Scientist: How does a nanobody hold on to a patch where greasy side chains lie among exposed backbone groups and charges? It has to cover the first without stranding the others away from water. The target is ribosomal protein L23 from Hamiltosporidium.

Target sequence: MSKNVLKNEIFDTSKKIYTKKNNKKFYKRVVPRSVDAPASEIIRYGLNNENAAKSMEKNNTMIFICDNRATKPQIKKAVEELYGTSVSKVRTLNTIQGAKKAYVRMVEPGEALRVASKAGIME

Starting nanobody: QVQLQESGGGLVEAGGSLRLSCLGSGLTSSLDSEGWFRQAPGKEREFVASIIFSNGRTNYADSVKGRFTISRDNAKNTVYLQMSSLKPEDTAVYYCAGGAFFFFNVWGQGTQVTVSS

Co-folded model of the target and the binder:
Amino acid sequence: MSKNVLKNEIFDTSKKIYTKKNNKKFYKRVVPRSVDAPASEIIRYGLNNENAAKSMEKNNTMIFICDNRATKPQIKKAVEELYGTSVSKVRTLNTIQGAKKAYVRMVEPGEALRVASKAGIME
Amino acid sequence: QVQLQESGGGLVEAGGSLRLSCLGSGLTSSLDSEGWFRQAPGKEREFVASIIFSNGRTNYADSVKGRFTISRDNAKNTVYLQMSSLKPEDTAVYYCAGGAFFFFNVWGQGTQVTVSS
């Protein structure tokens, strides 16, 4: 791991709440966020069920449950900074429970398994 | 290994409050976070709240924001879920979970919370 303390890459920028004077009946689902939102605001948790394990082994892809307002670039940045890795693709879908499920494919072969092993879920 | 045990569940009237506790034992230093999940009959388990030990940062499901508060007592190795303004739809088995690197791999047995209308 090129960085030894992953959480040091996360800046607390959550105080920059975009306050809009836009009081129209605008129902946009995207909540304004700082560009540097910490990974803890983007990622809620990673899945480690059997489907997620197969995805890591076969598709070099990790599955995360994220805040429903998280964007693909935010998720990519959060995962890259959190685990010290490179992400090639992020695919998302919204869950019934109001969260966002993200399929995050790593660039380097075997990298999803390496990250899982470091997290203690693939030993 | 790490073990987690929930307590504090029970029957409560709508609008009432409960505090759930999750006591950790064993190799708890291997955890960097804990969270609460819940599962109602016939539904998938859903995220409720989480807390990161190093900085105290919390995250909440939208359905519980403003009503539930997660906190941790480091000295007692215990995480709490303070639930207020309870609704019948909060009825579920509540599980605490512990993890590292945003992965929850240690789970408690669950405690039933029932909110009567």

Colleague: All the structures and outcomes here are computed predictions, not laboratory measurements. Numbering is sequential along each chain, with no antibody scheme. The binder's CDR3 loop presents phenylalanines at positions 101 to 104, its CDR2 reaches the target's Ser40 and Glu41, and its framework Phe37 and Phe47 lie against the target's Tyr45. We compare each variant with the reference, the best design so far.

Scientist: What happens with tyrosine in place of the binder's Phe104?

Colleague: The modelled interaction gets weaker. Phe104 rests on the target's Tyr45, and its backbone hydrogen-bonds to the target's Asn48. Tyrosine keeps the ring contact but loses that bond, and the binder's Arg57 loses its hydrogen bond to the target's Ser40. Accommodating the hydroxyl may shift the binder a little.

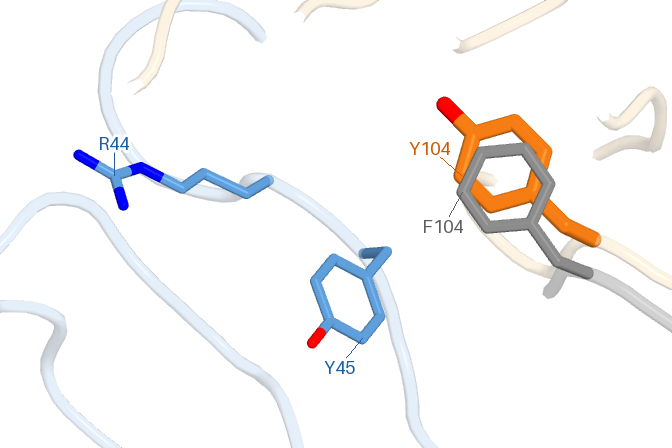
Tyrosine in place of Phe104 near Arg44 and Tyr45, with the old side chain gray, the new one orange and target residues blue. The close-ups each come from a single predicted structure, whose polar contacts are dashed; a bond that most other predictions lack is treated as absent in the text.

Scientist: And isoleucine in place of Phe103?

Colleague: That is inferior by the score. Phe103 sits in a largely hydrophobic pocket formed by the target's Gly46, Leu47, Met62, Phe64, Tyr83, Ala119 and Ile121. With isoleucine, the binder has no reliable predicted placement. A shorter, branched side chain probably cannot fill the space as a flat ring does.

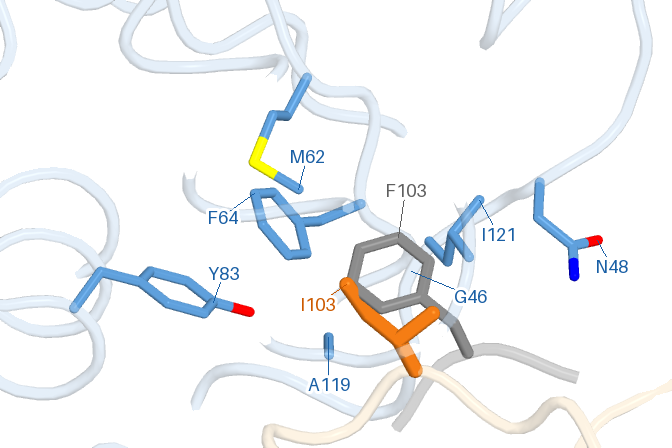
Isoleucine in place of Phe103, with the target's Met62, Phe64, Tyr83 and Ile121.

Scientist: What about phenylalanine in place of Ser54, together with leucine in place of Asn105?

Colleague: The pair weakens the modelled interaction. Ser54 in CDR2 has no consistent target contact, and Asn105 in CDR3 only brushes the target's Asn48, Ala119, Gly120 and Ile121. The variant's position on the target becomes uncertain. Such slight contacts don't explain why, and either substitution could be responsible.

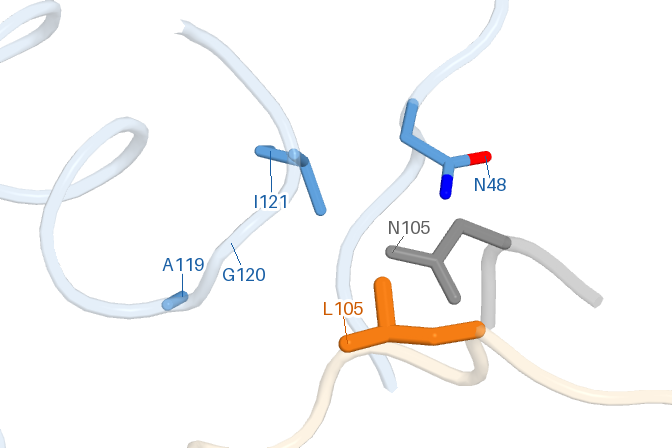
Leucine in place of Asn105, with the target's Asn48, Ala119, Gly120 and Ile121.

Scientist: How does tyrosine in place of Phe103 fare?

Colleague: It is inferior by the score, with no dependable binding arrangement. The ring is retained, but it would carry a hydroxyl into the pocket lined by the target's Met62, Phe64 and Ile121. Burying that group without a partner is a plausible cost.

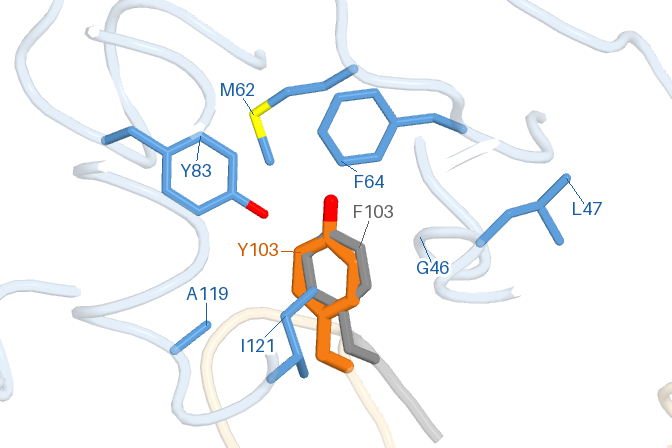
Tyrosine in place of Phe103, with the target's Leu47, Met62, Phe64 and Ile121.

Scientist: Suppose we have valine in place of Phe104.

Colleague: The modelled interaction gets much weaker. The prediction no longer settles on a placement, whereas tyrosine at least stayed against the target's Tyr45. Valine presumably offers too little surface to cover that ring.

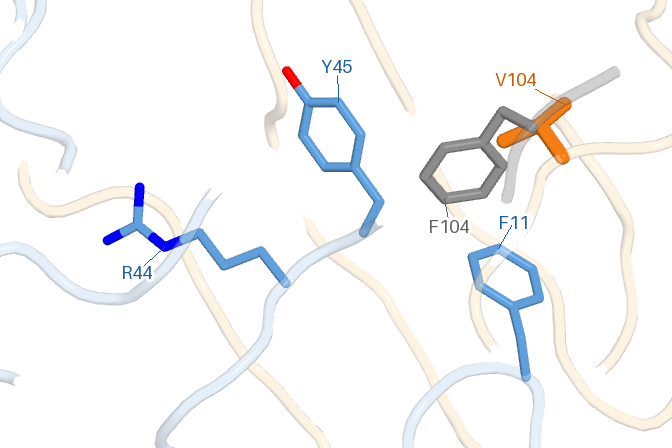
Valine in place of Phe104, with the target's Phe11, Arg44 and Tyr45.

Scientist: Take valine in place of Ile52, glutamate in place of Asn59 and tyrosine in place of Phe102, all together.

Colleague: By the score, that combination is inferior. In the reference, Ile52 grazes the target's Ser40 and Asn59 hydrogen-bonds to that serine's backbone. Phe102 lies against the target's Ser40, Ile43 and Leu82 and forms a backbone-to-backbone hydrogen bond with its Gly46. The variant cannot be placed with confidence. All these substitutions border the same serine, so we cannot single one out.

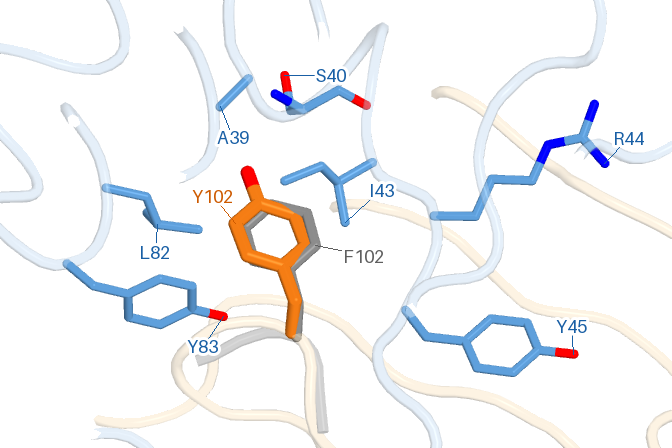
Tyrosine in place of Phe102, with the target's Ser40, Ile43 and Leu82.

Scientist: What does aspartate in place of Phe104 do?

Colleague: It leaves the modelled interaction far weaker, and the binding geometry unresolved. The ring that covered the target's Tyr45 gives way to a small carboxylate, which probably provides little packing and is costly to take out of water.

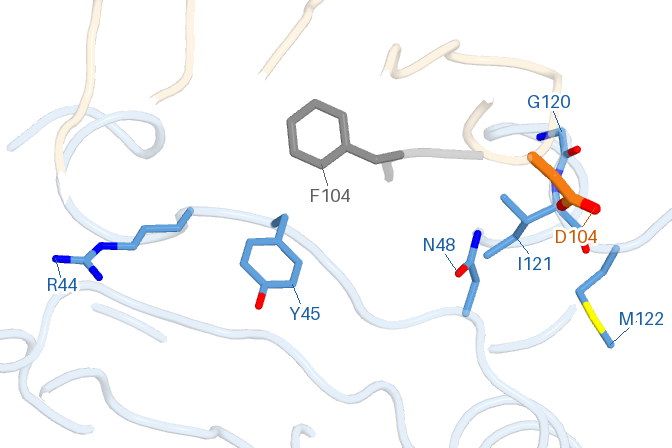
Aspartate in place of Phe104, laid onto the reference's pose, with the target's Arg44, Tyr45 and Asn48.

Scientist: And lysine in place of Phe103?

Colleague: Far inferior by the score, with no trustworthy placement. Lysine has a long hydrocarbon stem, but it ends in a charge, and the pocket around the target's Met62 and Ile121 has no acidic side chain to answer it. That mismatch is the likely cause.

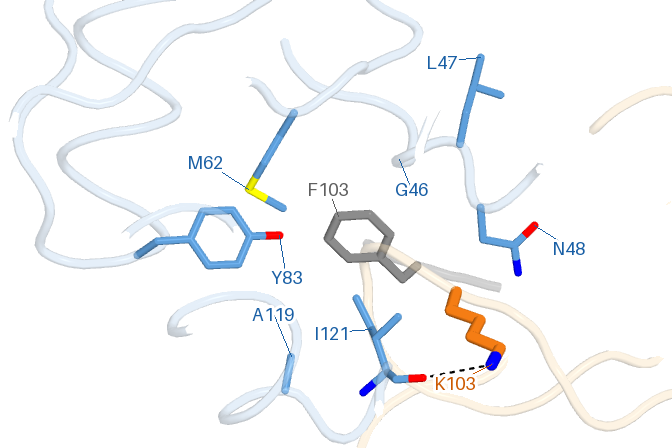
Lysine in place of Phe103, with the target's Leu47, Met62, Tyr83 and Ile121.

Scientist: How about leucine in place of Phe103?

Colleague: The modelled interaction weakens, and no firm arrangement replaces the original pocket contacts. Leucine is nonpolar, like isoleucine, so the two results suggest that hydrophobicity is not enough. The ring's size and shape seem to matter too.

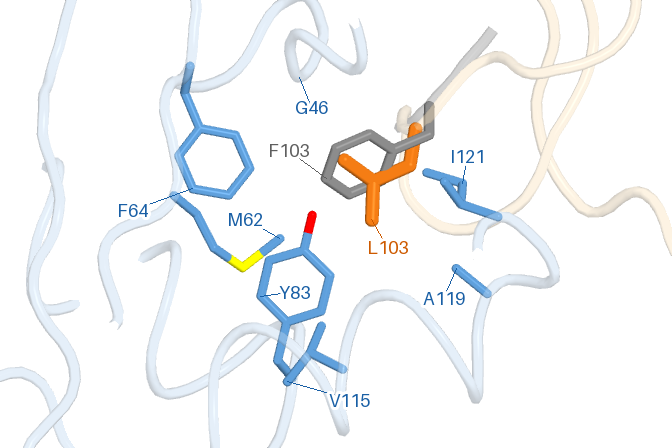
Leucine in place of Phe103, with the target's Met62, Phe64, Val115 and Ile121.

Scientist: What comes of isoleucine in place of Phe101?

Colleague: A much weaker modelled interaction. Phe101 touches the target's Leu6, Tyr83, Lys118 and Ala119, and its backbone hydrogen-bonds to that tyrosine. The variant has no convincing pose. Isoleucine branches right beside the backbone, which may limit its reach or strain the loop.

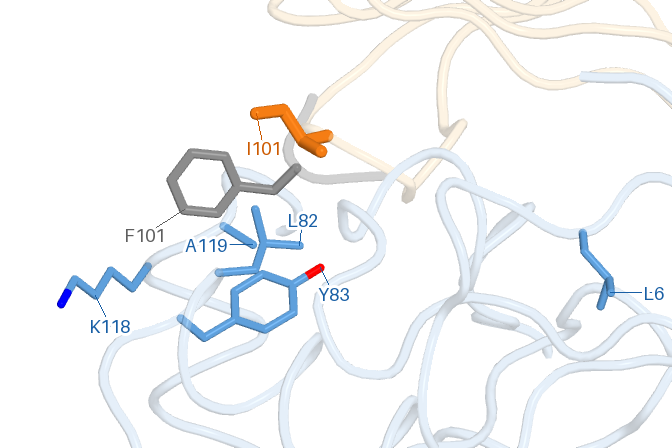
Isoleucine in place of Phe101, with the target's Leu6, Tyr83, Lys118 and Ala119.

Scientist: Consider lysine in place of Ser54, asparagine in place of Arg57 and glycine in place of Phe102.

Colleague: Together they are superior by the score, and this variant becomes the reference. Lys54, like the serine, makes no lasting target contact. Asn57 hydrogen-bonds to the target's Ser40 as arginine did, but gives up the packing there and the salt bridge to the target's Glu41. Gly102 loses the ring's contacts while keeping the backbone bond to the target's Gly46.

Elsewhere, the binder's Tyr60 gains a backbone hydrogen bond to the target's Arg44, and Phe103 loses touch with the target's Phe64. With so much given up, the contacts don't readily explain the gain, and no single substitution can take the credit.

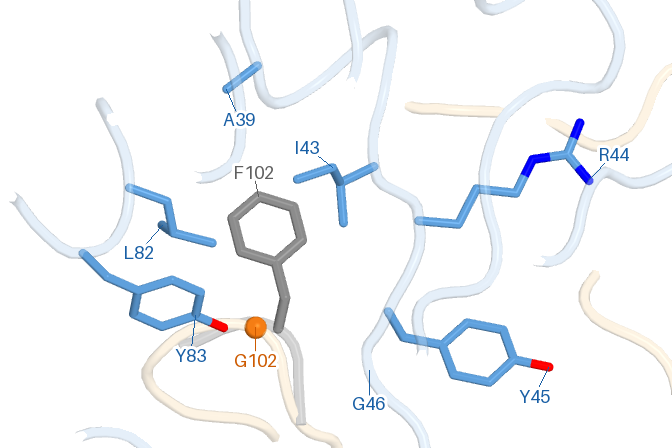
Glycine in place of Phe102, with the target's Ile43, Gly46 and Leu82.

Scientist: On that reference, what about leucine in place of Phe104?

Colleague: The modelled interaction becomes far weaker. Phe104 was still lying on the target's Tyr45, and with leucine the placement is in doubt. Only aromatic residues at this position have kept a credible pose, which suggests that ring-to-ring contact matters.

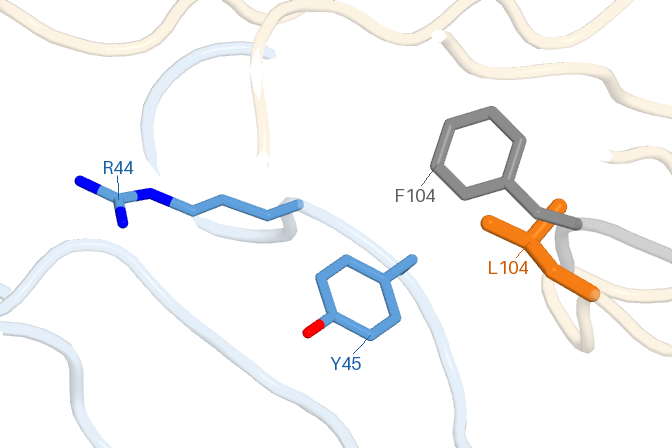
Leucine in place of Phe104, with the target's Arg44 and Tyr45.

Scientist: And methionine in place of Phe101?

Colleague: The modelled interaction gets stronger, so methionine is carried forward. It keeps the backbone hydrogen bond to the target's Tyr83 and packs against Tyr83, Lys118 and Ala119, just as phenylalanine does in the reference. Unchanged partners don't account for the improvement. Possibly a flexible, unbranched chain fits this surface more comfortably than either a rigid ring or isoleucine.

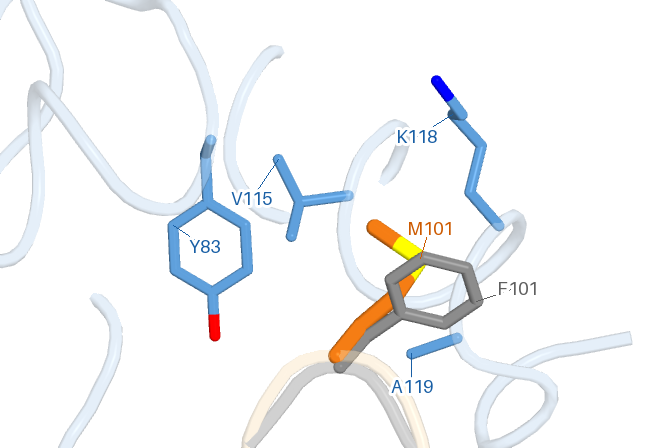
Methionine in place of Phe101, with the target's Tyr83, Val115, Lys118 and Ala119.

Scientist: What if we have leucine in place of Asn57 and tryptophan in place of Phe103?

Colleague: That variant is far inferior by the score. Leu57 touches the target's Ser40 but cannot make asparagine's hydrogen bond. Trp103 keeps the pocket contacts, adds the target's Phe64, Tyr83 and Val115, and hydrogen-bonds to the backbone of its Leu47. More contact need not mean a better fit. The larger ring may crowd the pocket, or the lost serine bond may be the cost; this pair cannot tell us which.

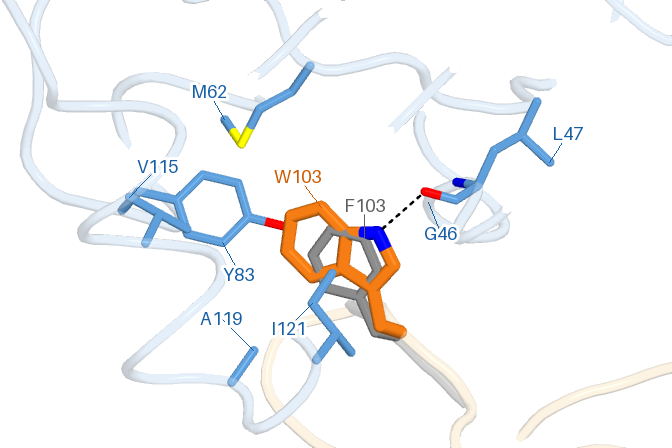
Tryptophan in place of Phe103, with the target's Leu47, Met62, Tyr83 and Val115.

Scientist: How about histidine in place of Thr58, with glutamate in place of Met101?

Colleague: The modelled interaction is much weaker, with no secure placement. Thr58 in CDR2 only skims the target's Ser40, while Met101 rests on the target's Tyr83, Lys118 and Ala119. A carboxylate may suit that surface poorly despite the nearby lysine, though histidine could also contribute.

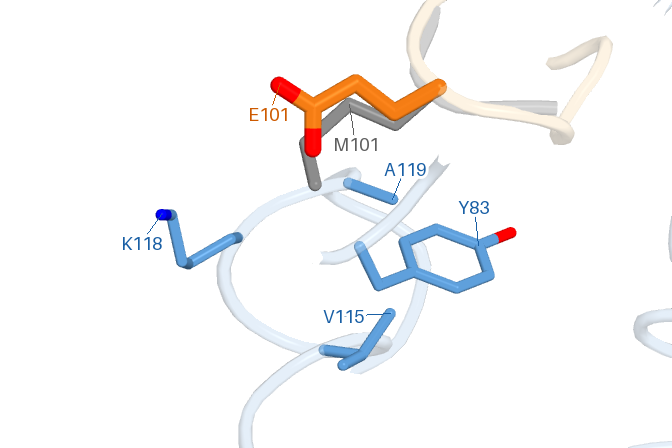
Glutamate in place of Met101, laid onto the reference's pose, with the target's Tyr83, Lys118 and Ala119.

Scientist: What about leucine in place of Ala100 and tyrosine in place of Gly102?

Colleague: This pair is far superior by the score and becomes the reference. Ala100 hardly reached the target's Ala119, whereas Leu100 sits against it. Tyr102 keeps the backbone bond to the target's Gly46, covers its Ser40, Ile43 and Leu82, and hydrogen-bonds to the Ser40 backbone. Phe103 also regains contact with the target's Phe64.

Tyrosine seems suited to a spot that offers both greasy surface and a polar partner, but its share cannot be separated from leucine's. It also appeared at 102 in an earlier, inferior combination, so the accompanying residues appear to matter.

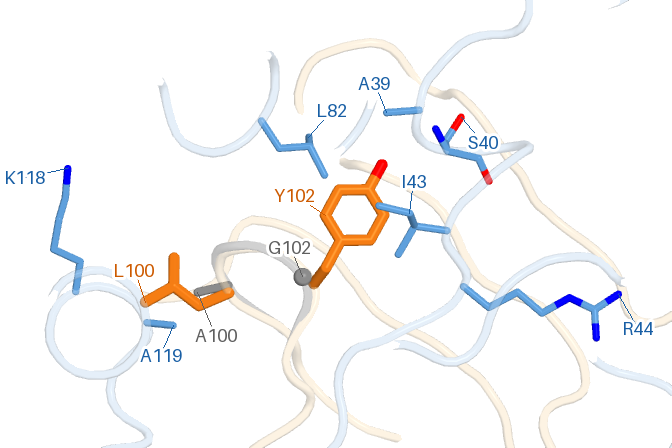
Leucine in place of Ala100 and tyrosine in place of Gly102, with the target's Ser40, Ile43, Leu82 and Ala119.

Scientist: And aspartate in place of Met101, glutamine in place of Tyr102 and threonine in place of Asn105?

Colleague: These make the modelled interaction far weaker. Asp101 retains the backbone bond to the target's Tyr83 but none of methionine's packing. Gln102 keeps the bond to the target's Gly46 and finds another to its Ile43 backbone, yet loses tyrosine's packing and Ser40 bond. Asn105, which in this reference hydrogen-bonds to the target's Ala119 backbone and rests on its Ile121, gives way to a threonine that just grazes the target's Asn48 and Ile121. The remaining hydrogen bonds apparently cannot offset these combined losses.

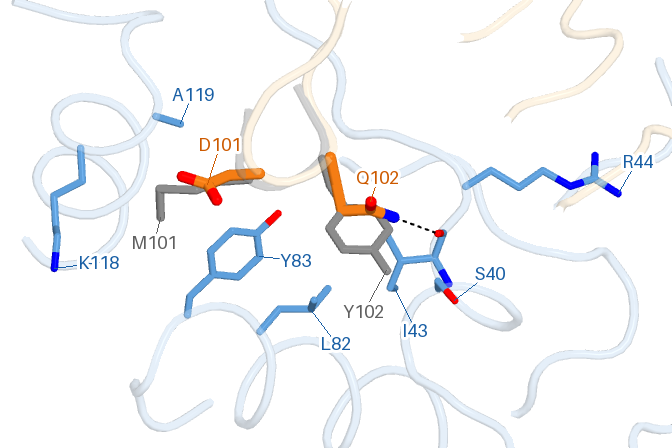
Aspartate in place of Met101 and glutamine in place of Tyr102, with the target's Ser40, Ile43, Tyr83 and Lys118.

Scientist: Which design comes out best overall?

Colleague: The one carrying Lys54, Asn57, Leu100, Met101 and Tyr102. Its modelled interaction is far stronger than the starting design's, and its interface is predicted with confidence.

Final nanobody: QVQLQESGGGLVEAGGSLRLSCLGSGLTSSLDSEGWFRQAPGKEREFVASIIFKNGNTNYADSVKGRFTISRDNAKNTVYLQMSSLKPEDTAVYYCAGGLMYFFNVWGQGTQVTVSS

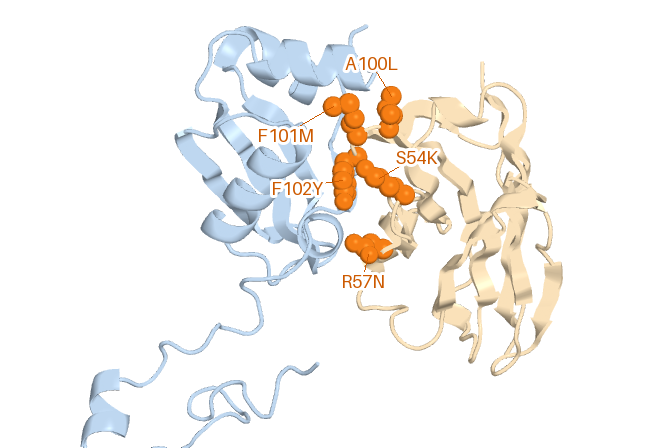
The final complex, with the target pale blue, the binder pale orange and the side chains that differ from the start as orange spheres.

Scientist: So what does this target want from a binder?

Colleague: The predictions favor a largely hydrophobic CDR3 secured by hydrogen bonds. Phenylalanine is preferred at 103, in the pocket around the target's Met62, Phe64 and Ile121, and at 104, on the target's Tyr45 alongside framework Phe37 and Phe47. Position 101 favors flexible, nonpolar methionine against the target's Tyr83, Lys118 and Ala119. Leu100 and Tyr102 are favored as a pair, extending the packing while preserving the backbone bond to the target's Gly46. Around this core, the best design has Asn57 and Asn59 bonded to the target's Ser40, and Asn105 to the backbone of the target's Ala119.

The predictions argue against aliphatic residues, charges or an added hydroxyl at 103 and 104, and against isoleucine at 101. Acidic residues at 101 and tryptophan at 103 also look unfavorable, though they appear only alongside other substitutions.